Q: The target is 1,4-dihydroxy-2-naphthoyl-CoA thioesterase 2 from Mesangiospermae.

Target sequence: MDPKSPEFIIDQPLKILGFVFDELSATRVSGHLTLTEKCCQPFKVLHGGVSALIAEALASLGAGIASGFKRVAGIHLSIHHLRPAALGEIVFAESFPVSVGKNIQVWEVRLWKAKKTETPDNKIMVSTSRVTLFCGLPIPDHVKDAPDELKKVISKL

Starting minibinder sequence: HHHDDDGDEEDDERYAEFMRAIERFHGAAEREARGEDVDLDEYVEEIARALRRMLEDNPDDEEFREAVEDFAENGGDDMRAALQ

A model of the two together, with the target as the first chain:
């Protein structure tokens, strides 16, 4: 694992788990995760805490971009666990804003997996989440460059 | 000794005060959802006060000042809308 890769700069816990970002913008953040043993609880299904981590991370990143790369803090997370995902399956995640105020944003995050059929409605919902974020906290001096570094990584997408 | 200066400790305390106010708001919102007569505006004001104290420690941060001012004006509606 390369700690200087662009994906690692965006979110280290997600990179360690093997999450791959597909879209990063002010209106949508998405990606996917192939489930390995480190993503799973002892019964070989996706750990609910990993689902919550994905939800928090994608919403925080989207809210950050939408706020102009201000410092954000997650202040509330709700998650509904709907169906399991098994070791070896691919879980897709997408997030989008529900409400974008100047300093309070709400993002919805959906996790799903695909059926093996080729029908248009091939999504099986794994979880749904709402994340509330406060945008605009003071940035500590020792990380004052973080917004510009994140802008660089995201702008090449 | 090996500790950072006292400025970092004050920032941690301000962040914790803000997050406690947030937690109290959500706890109050849960009580209201269960049928209790709760004045959520009182809890929104506690959040606003925590933000103003944090601004006092960051007086030259124009972006944060704007966030604090916006919360004072719109934060109650925004926090309530987020509960939906």

A: Every structure and binding outcome here comes from computation, not measurement.

Q: What do the binder changes Ile22→Met and Asp78→Glu do?

A: Predicted binding is about the same, so neither is kept. Met22, in helix 1, adds the target's Phe134 to its Ile75 contact. The longer Glu78, in helix 3, still meets target Ile104, reaches Gly101 and hydrogen-bonds to the backbone of Lys102, Asn103 and Ile104. However, binder Met79 loses Ile75, so gains and losses may cancel.

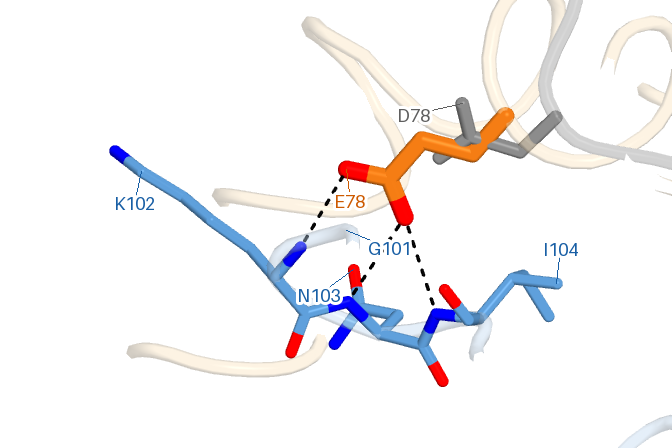
Asp78→Glu beside target Gly101 to Ile104, with the old side chain gray, the new one orange and the target blue. These views use one predicted model apiece and draw its polar contacts as dashes; a bond that most other predictions lack is treated as absent in the text.

Q: What about Leu51→Phe with Phe64→Tyr?

A: This variant is predicted to bind worse. Phe51, in helix 2, extends from target Phe134 to Leu137, but Tyr64, in helix 3, loses Leu137 and keeps only Pro138. Binder Met19 and Asn58 also lose contacts. Extra bulk or the hydroxyl may disturb this nonpolar patch.

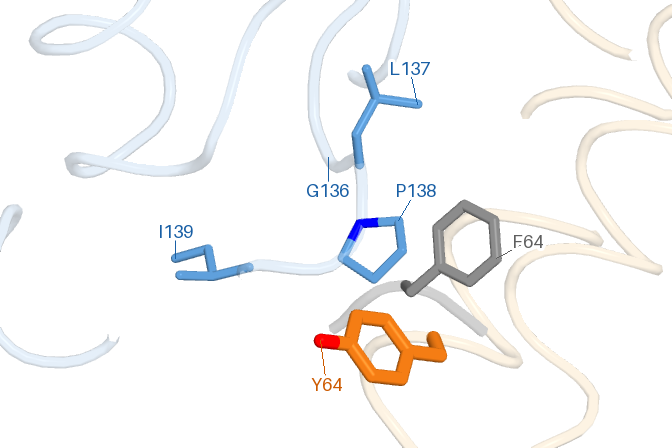
Phe64→Tyr beside target Gly136 to Ile139.

Q: And Phe18→Tyr with Phe64→Ser?

A: These are expected to hurt badly, and the binder can no longer be placed reliably. In the parent sequence, Phe18 in helix 1 rests on target Phe134, while Phe64 covers Leu137 and Pro138. Both replacements bring polarity to greasy surfaces, and serine also removes a ring, so either could be responsible.

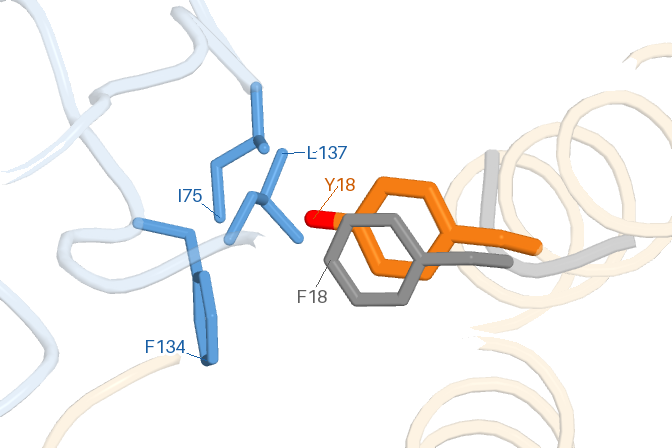
Phe18→Tyr, overlaid on the earlier pose, near target Ile75, Phe134 and Leu137.

Q: How do Ile22→Val and His26→Phe fare?

A: Predicted binding hardly moves, and the parent sequence stays. Val22 still meets target Ile75, and Phe26 takes over the contact with His76. The backbone of binder Gln84 gains a hydrogen bond to target Arg130, with no evident benefit. These helix 1 positions seem tolerant.

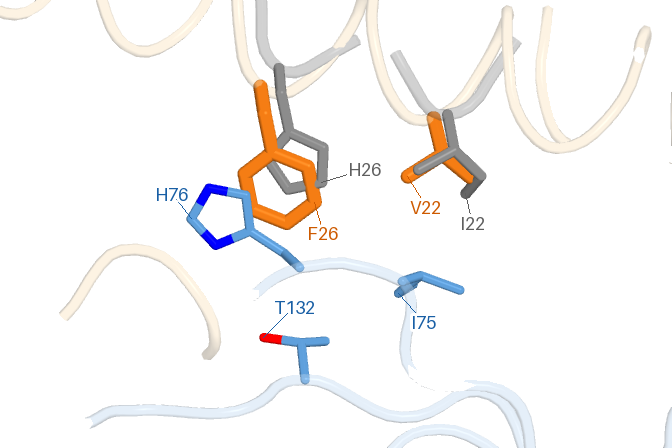
His26→Phe and Ile22→Val near target Ile75, His76 and Thr132.

Q: What happens with Phe71→Ile and Met79→Leu?

A: The modelled interface deteriorates sharply, leaving the binder's position uncertain. Both original helix 3 residues lie against target Ile104, and Met79 also reaches Ile75. The replacements remain hydrophobic, so shape probably matters: branched chains may not substitute for a flat ring or a flexible methionine.

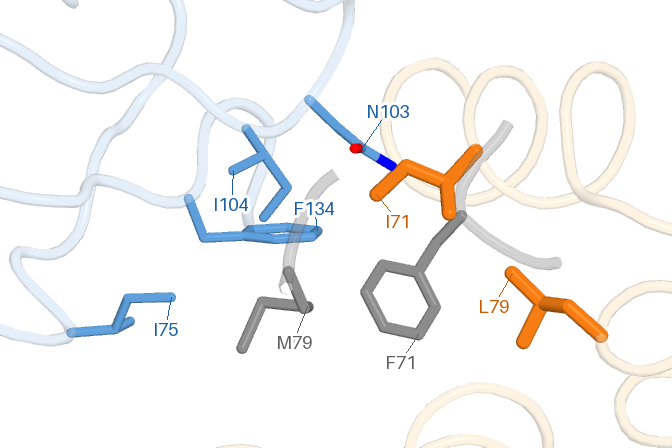
Phe71→Ile and Met79→Leu, overlaid on the earlier pose, near target Ile75, Asn103, Ile104 and Phe134.

Q: What if Phe71→Tyr accompanies Asp78→Glu?

A: The pair is predicted to improve binding, and this variant becomes the parent sequence. Tyr71 trades target Ile104 for Phe134, and its backbone hydrogen-bonds to Asn103. Glu78 again reaches Gly101 and bonds to the backbone from Lys102 to Ile104, where a carboxylate can accept hydrogen bonds from exposed amides. Glu78 brings no net gain alongside Met22, so it cannot take sole credit.

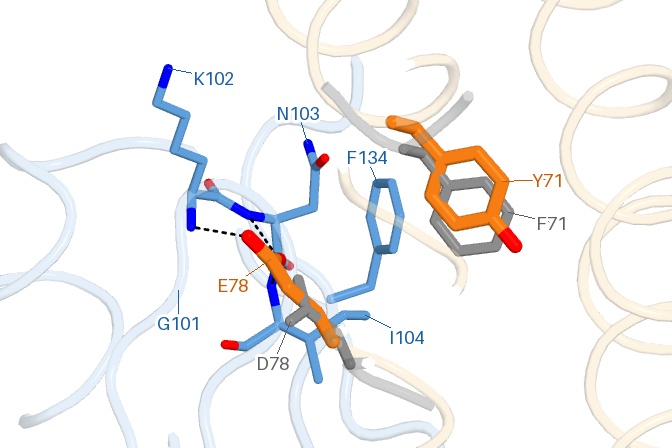
Asp78→Glu and Phe71→Tyr beside target Gly101 to Ile104 and Phe134.

Q: From there, what do Phe18→His and Phe64→Leu do?

A: They are predicted to impair binding severely, and no dependable arrangement emerges. In the parent sequence, both phenylalanines meet target Leu137, with Phe18 also on Phe134 and Phe64 on Pro138. Histidine is more polar and leucine smaller, so this patch probably loses nonpolar cover.

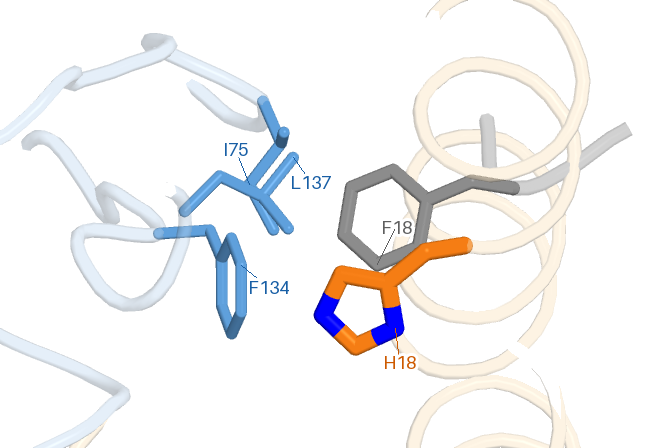
Phe18→His near target Ile75, Phe134 and Leu137.

Q: How about Leu51→Trp with Gln84→Arg?

A: The variant is expected to bind far worse, with no trustworthy placement. Leu51 sits against target Phe134, where tryptophan may be too large. The terminal Gln84 only grazes target Arg130, but arginine there would bring like charges together.

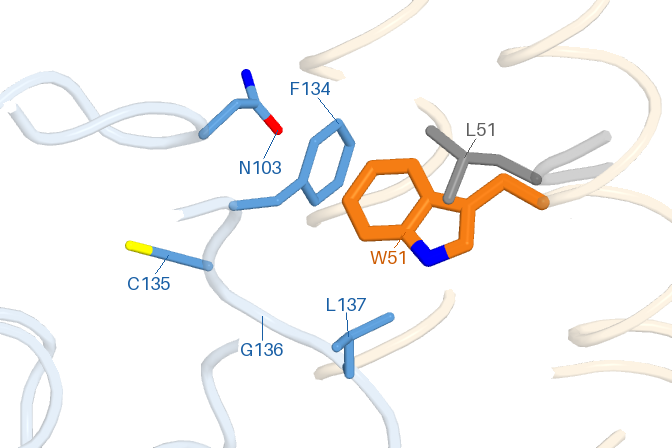
Leu51→Trp near target Asn103 and Phe134 to Leu137.

Q: And Glu63→Gln with Ala82→Gly?

A: The modelled interface deteriorates greatly. Position 63 has no lasting target contact either way, while Ala82 brushes target Ile104, Val106 and Thr132, and glycine keeps just the latter two. Binder Tyr71 gains Ile104 but loses its bond to Asn103, and Glu78 loses its bonds to Asn103 and Ile104. Glycine may loosen the end of helix 3, which presents them.

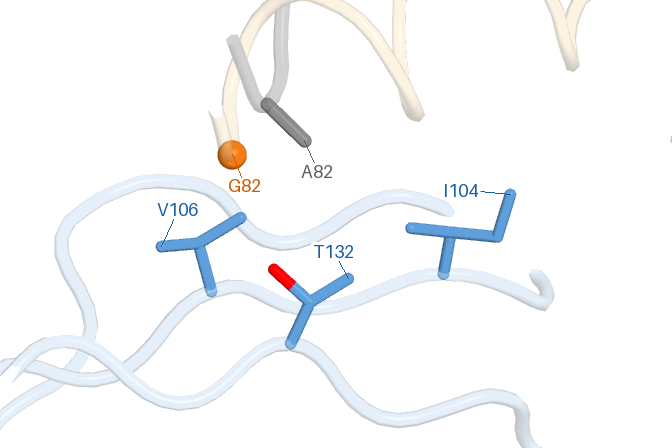
Ala82→Gly near target Ile104, Val106 and Thr132.

Q: What comes of Asn74→Val and Glu78→Val?

A: They are expected to hurt considerably, and the complex becomes uncertain. Asn74, in helix 3, only skims target Lys102, but Glu78 bonds to the backbone there. Valine's side chain cannot make those bonds, and it also favors helices less than glutamate does.

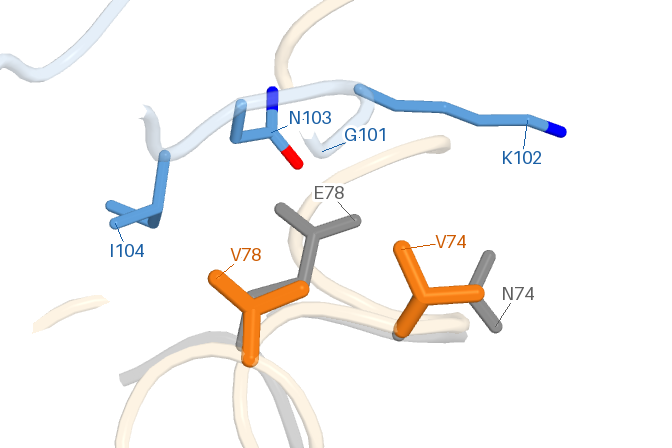
Glu78→Val and Asn74→Val, overlaid on the earlier pose, beside target Gly101 to Ile104.

Q: What about Phe18→Tyr with Glu78→Leu?

A: This variant is predicted to bind much worse, without a reliable fit. Leucine suits a helix but cannot replace the hydrogen bonds to target Lys102 through Ile104. Tyr18 meanwhile brings a hydroxyl toward target Phe134 and Leu137, so the blame cannot be divided.

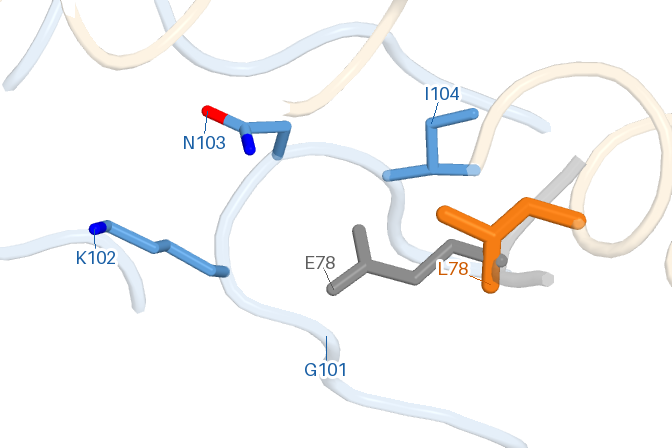
Glu78→Leu beside target Gly101 to Ile104.

Q: How do Asp61→Pro and Glu63→Leu turn out?

A: They are predicted to impair binding heavily, leaving no settled position. The contacts explain little: Asp61, in the loop before helix 3, lightly touches target Pro138, Ile139 and Lys144, and Glu63 has no regular partner. Proline might distort the approach to binder Phe64.

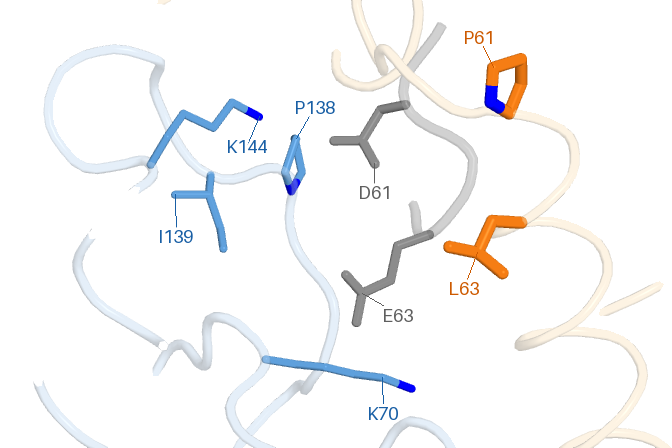
Glu63→Leu and Asp61→Pro, overlaid on the earlier pose, with target Lys70, Pro138, Ile139 and Lys144.

Q: And Met54→Gln with Asp61→Ile?

A: The modelled interface deteriorates drastically, and the binder's placement is again doubtful. Met54, in helix 2, lies against target Leu137 and Pro138, which probably suit a polar amide poorly. Ile61 also removes an aspartate that may organize the binder's loop.

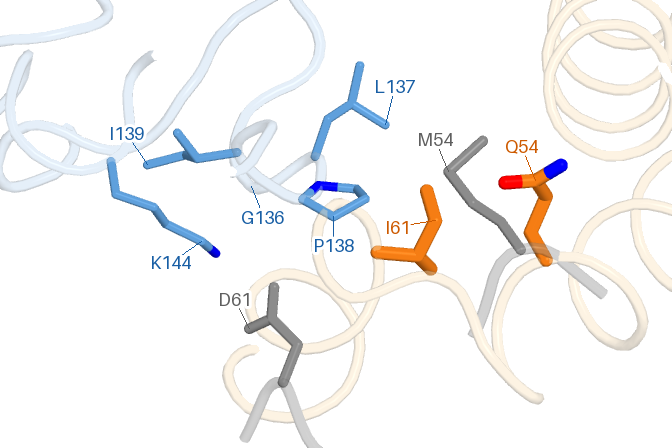
Met54→Gln and Asp61→Ile, overlaid on the earlier pose, with target Gly136 to Ile139 and Lys144.

Q: What do Asn58→Tyr and Ala67→Thr do?

A: They are expected to help, and both enter the parent sequence. Loop residue 58 still meets target Pro138, now with a ring well suited to lying against proline. In helix 3, Ala67 touches target Gly136 and bonds through its backbone to Asn103. Thr67 gives up that bond but adds Phe134 and a hydrogen bond to the Gly136 backbone, a plausible use of its methyl and hydroxyl. Either change could supply the gain.

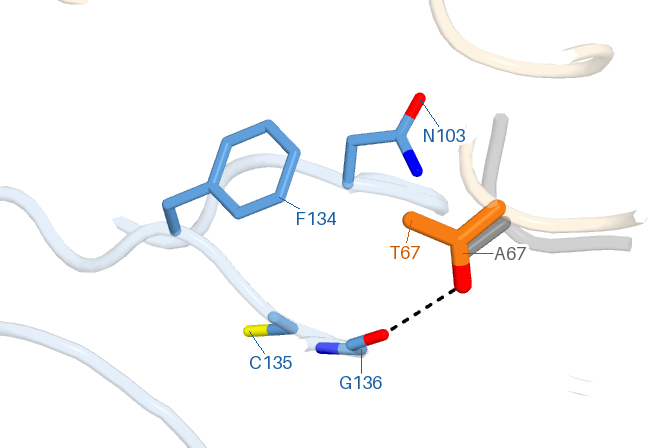
Ala67→Thr near target Asn103, Phe134, Cys135 and Gly136.

Q: On that sequence, what about His26→Phe with Val44→Thr?

A: Predicted binding is essentially level, so neither is carried forward. Phe26 keeps target Ile75 and His76 and adds Thr132, while position 44, in helix 2, has no consistent target contact. As before, phenylalanine at 26 appears acceptable without offering an advantage.

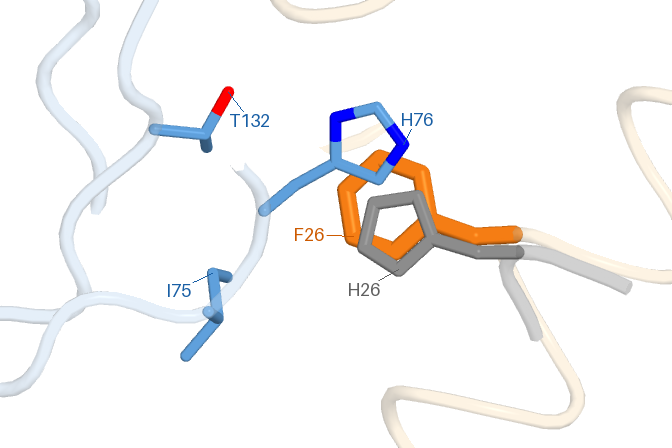
His26→Phe near target Ile75, His76 and Thr132.

Q: How do Tyr58→Arg and Asp61→Glu fare?

A: The variant is predicted to bind far worse. Both positions lose touch with target Pro138, and the binder shifts: its Phe18 and Met54 leave target Leu137, and its Met19 leaves Ile75. Losing the ring may matter, but so may losing Asp61, since every variant replacing it fares badly.

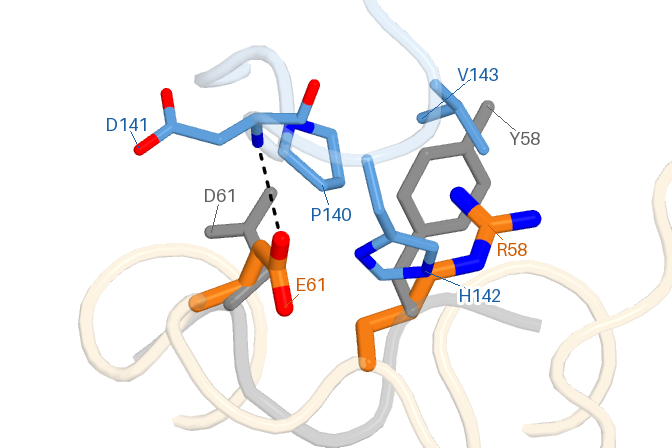
Tyr58→Arg and Asp61→Glu, with the old binder overlaid on the new pose, near target Pro140 to Val143.

Q: What happens with Asp8→Glu and Tyr71→Phe?

A: The modelled interface is about as good, and the parent sequence stands. Position 8, in helix 1, makes no stable target contact. Phe71 keeps target Phe134 and the backbone bond to Asn103, and also leans against Asn103. The hydroxyl therefore looks dispensable, suggesting that Glu78 contributes to the earlier gain.

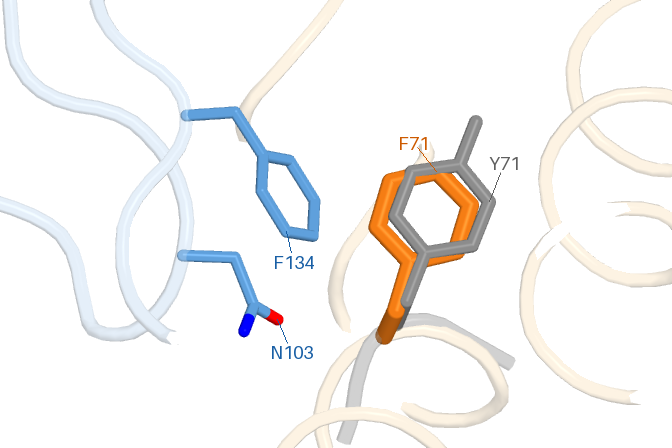
Tyr71→Phe beside target Asn103 and Phe134.

Q: Which design is best overall?

A: The one carrying Asn58→Tyr, Ala67→Thr, Phe71→Tyr and Asp78→Glu. It is predicted to bind far better than the start, with a confidently modelled interface.

Final sequence: HHHDDDGDEEDDERYAEFMRAIERFHGAAEREARGEDVDLDEYVEEIARALRRMLEDYPDDEEFRETVEDYAENGGDEMRAALQ

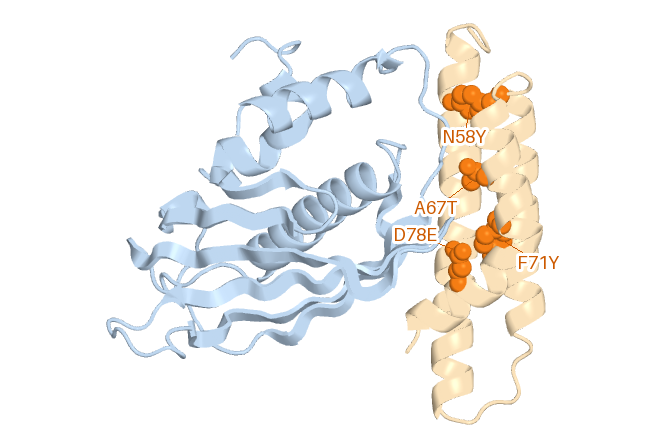
The final complex, with the target pale blue, the binder pale orange and side chains differing from the start as orange spheres.

Q: What does this target want from a binder?

A: The predictions favor close-fitting nonpolar cover for the target's Phe134, Leu137 and Pro138, supplied by binder Phe18, Leu51, Met54, Tyr58 and Phe64. Binder Met19, Ile22, His26 and Met79 cover target Ile75, with some freedom at 22 and 26.

Helix 3 adds the polar contacts. The favored arrangement has Thr67 bonding to the target's Gly136 backbone, Asp70 forming a salt bridge with target Lys102, an aromatic ring at 71 against target Phe134, and Glu78 reaching the target backbone from Lys102 to Ile104.

Because the changes come in pairs, individual cautions are inferences. The predictions argue against more polar residues at binder positions 18, 54 and 64, large rings at 51, arginine at 58, isoleucine at 71, hydrophobic residues at 78 and glycine at 82. They also favor keeping Asp61 and Glu63, despite their scant contact with the target.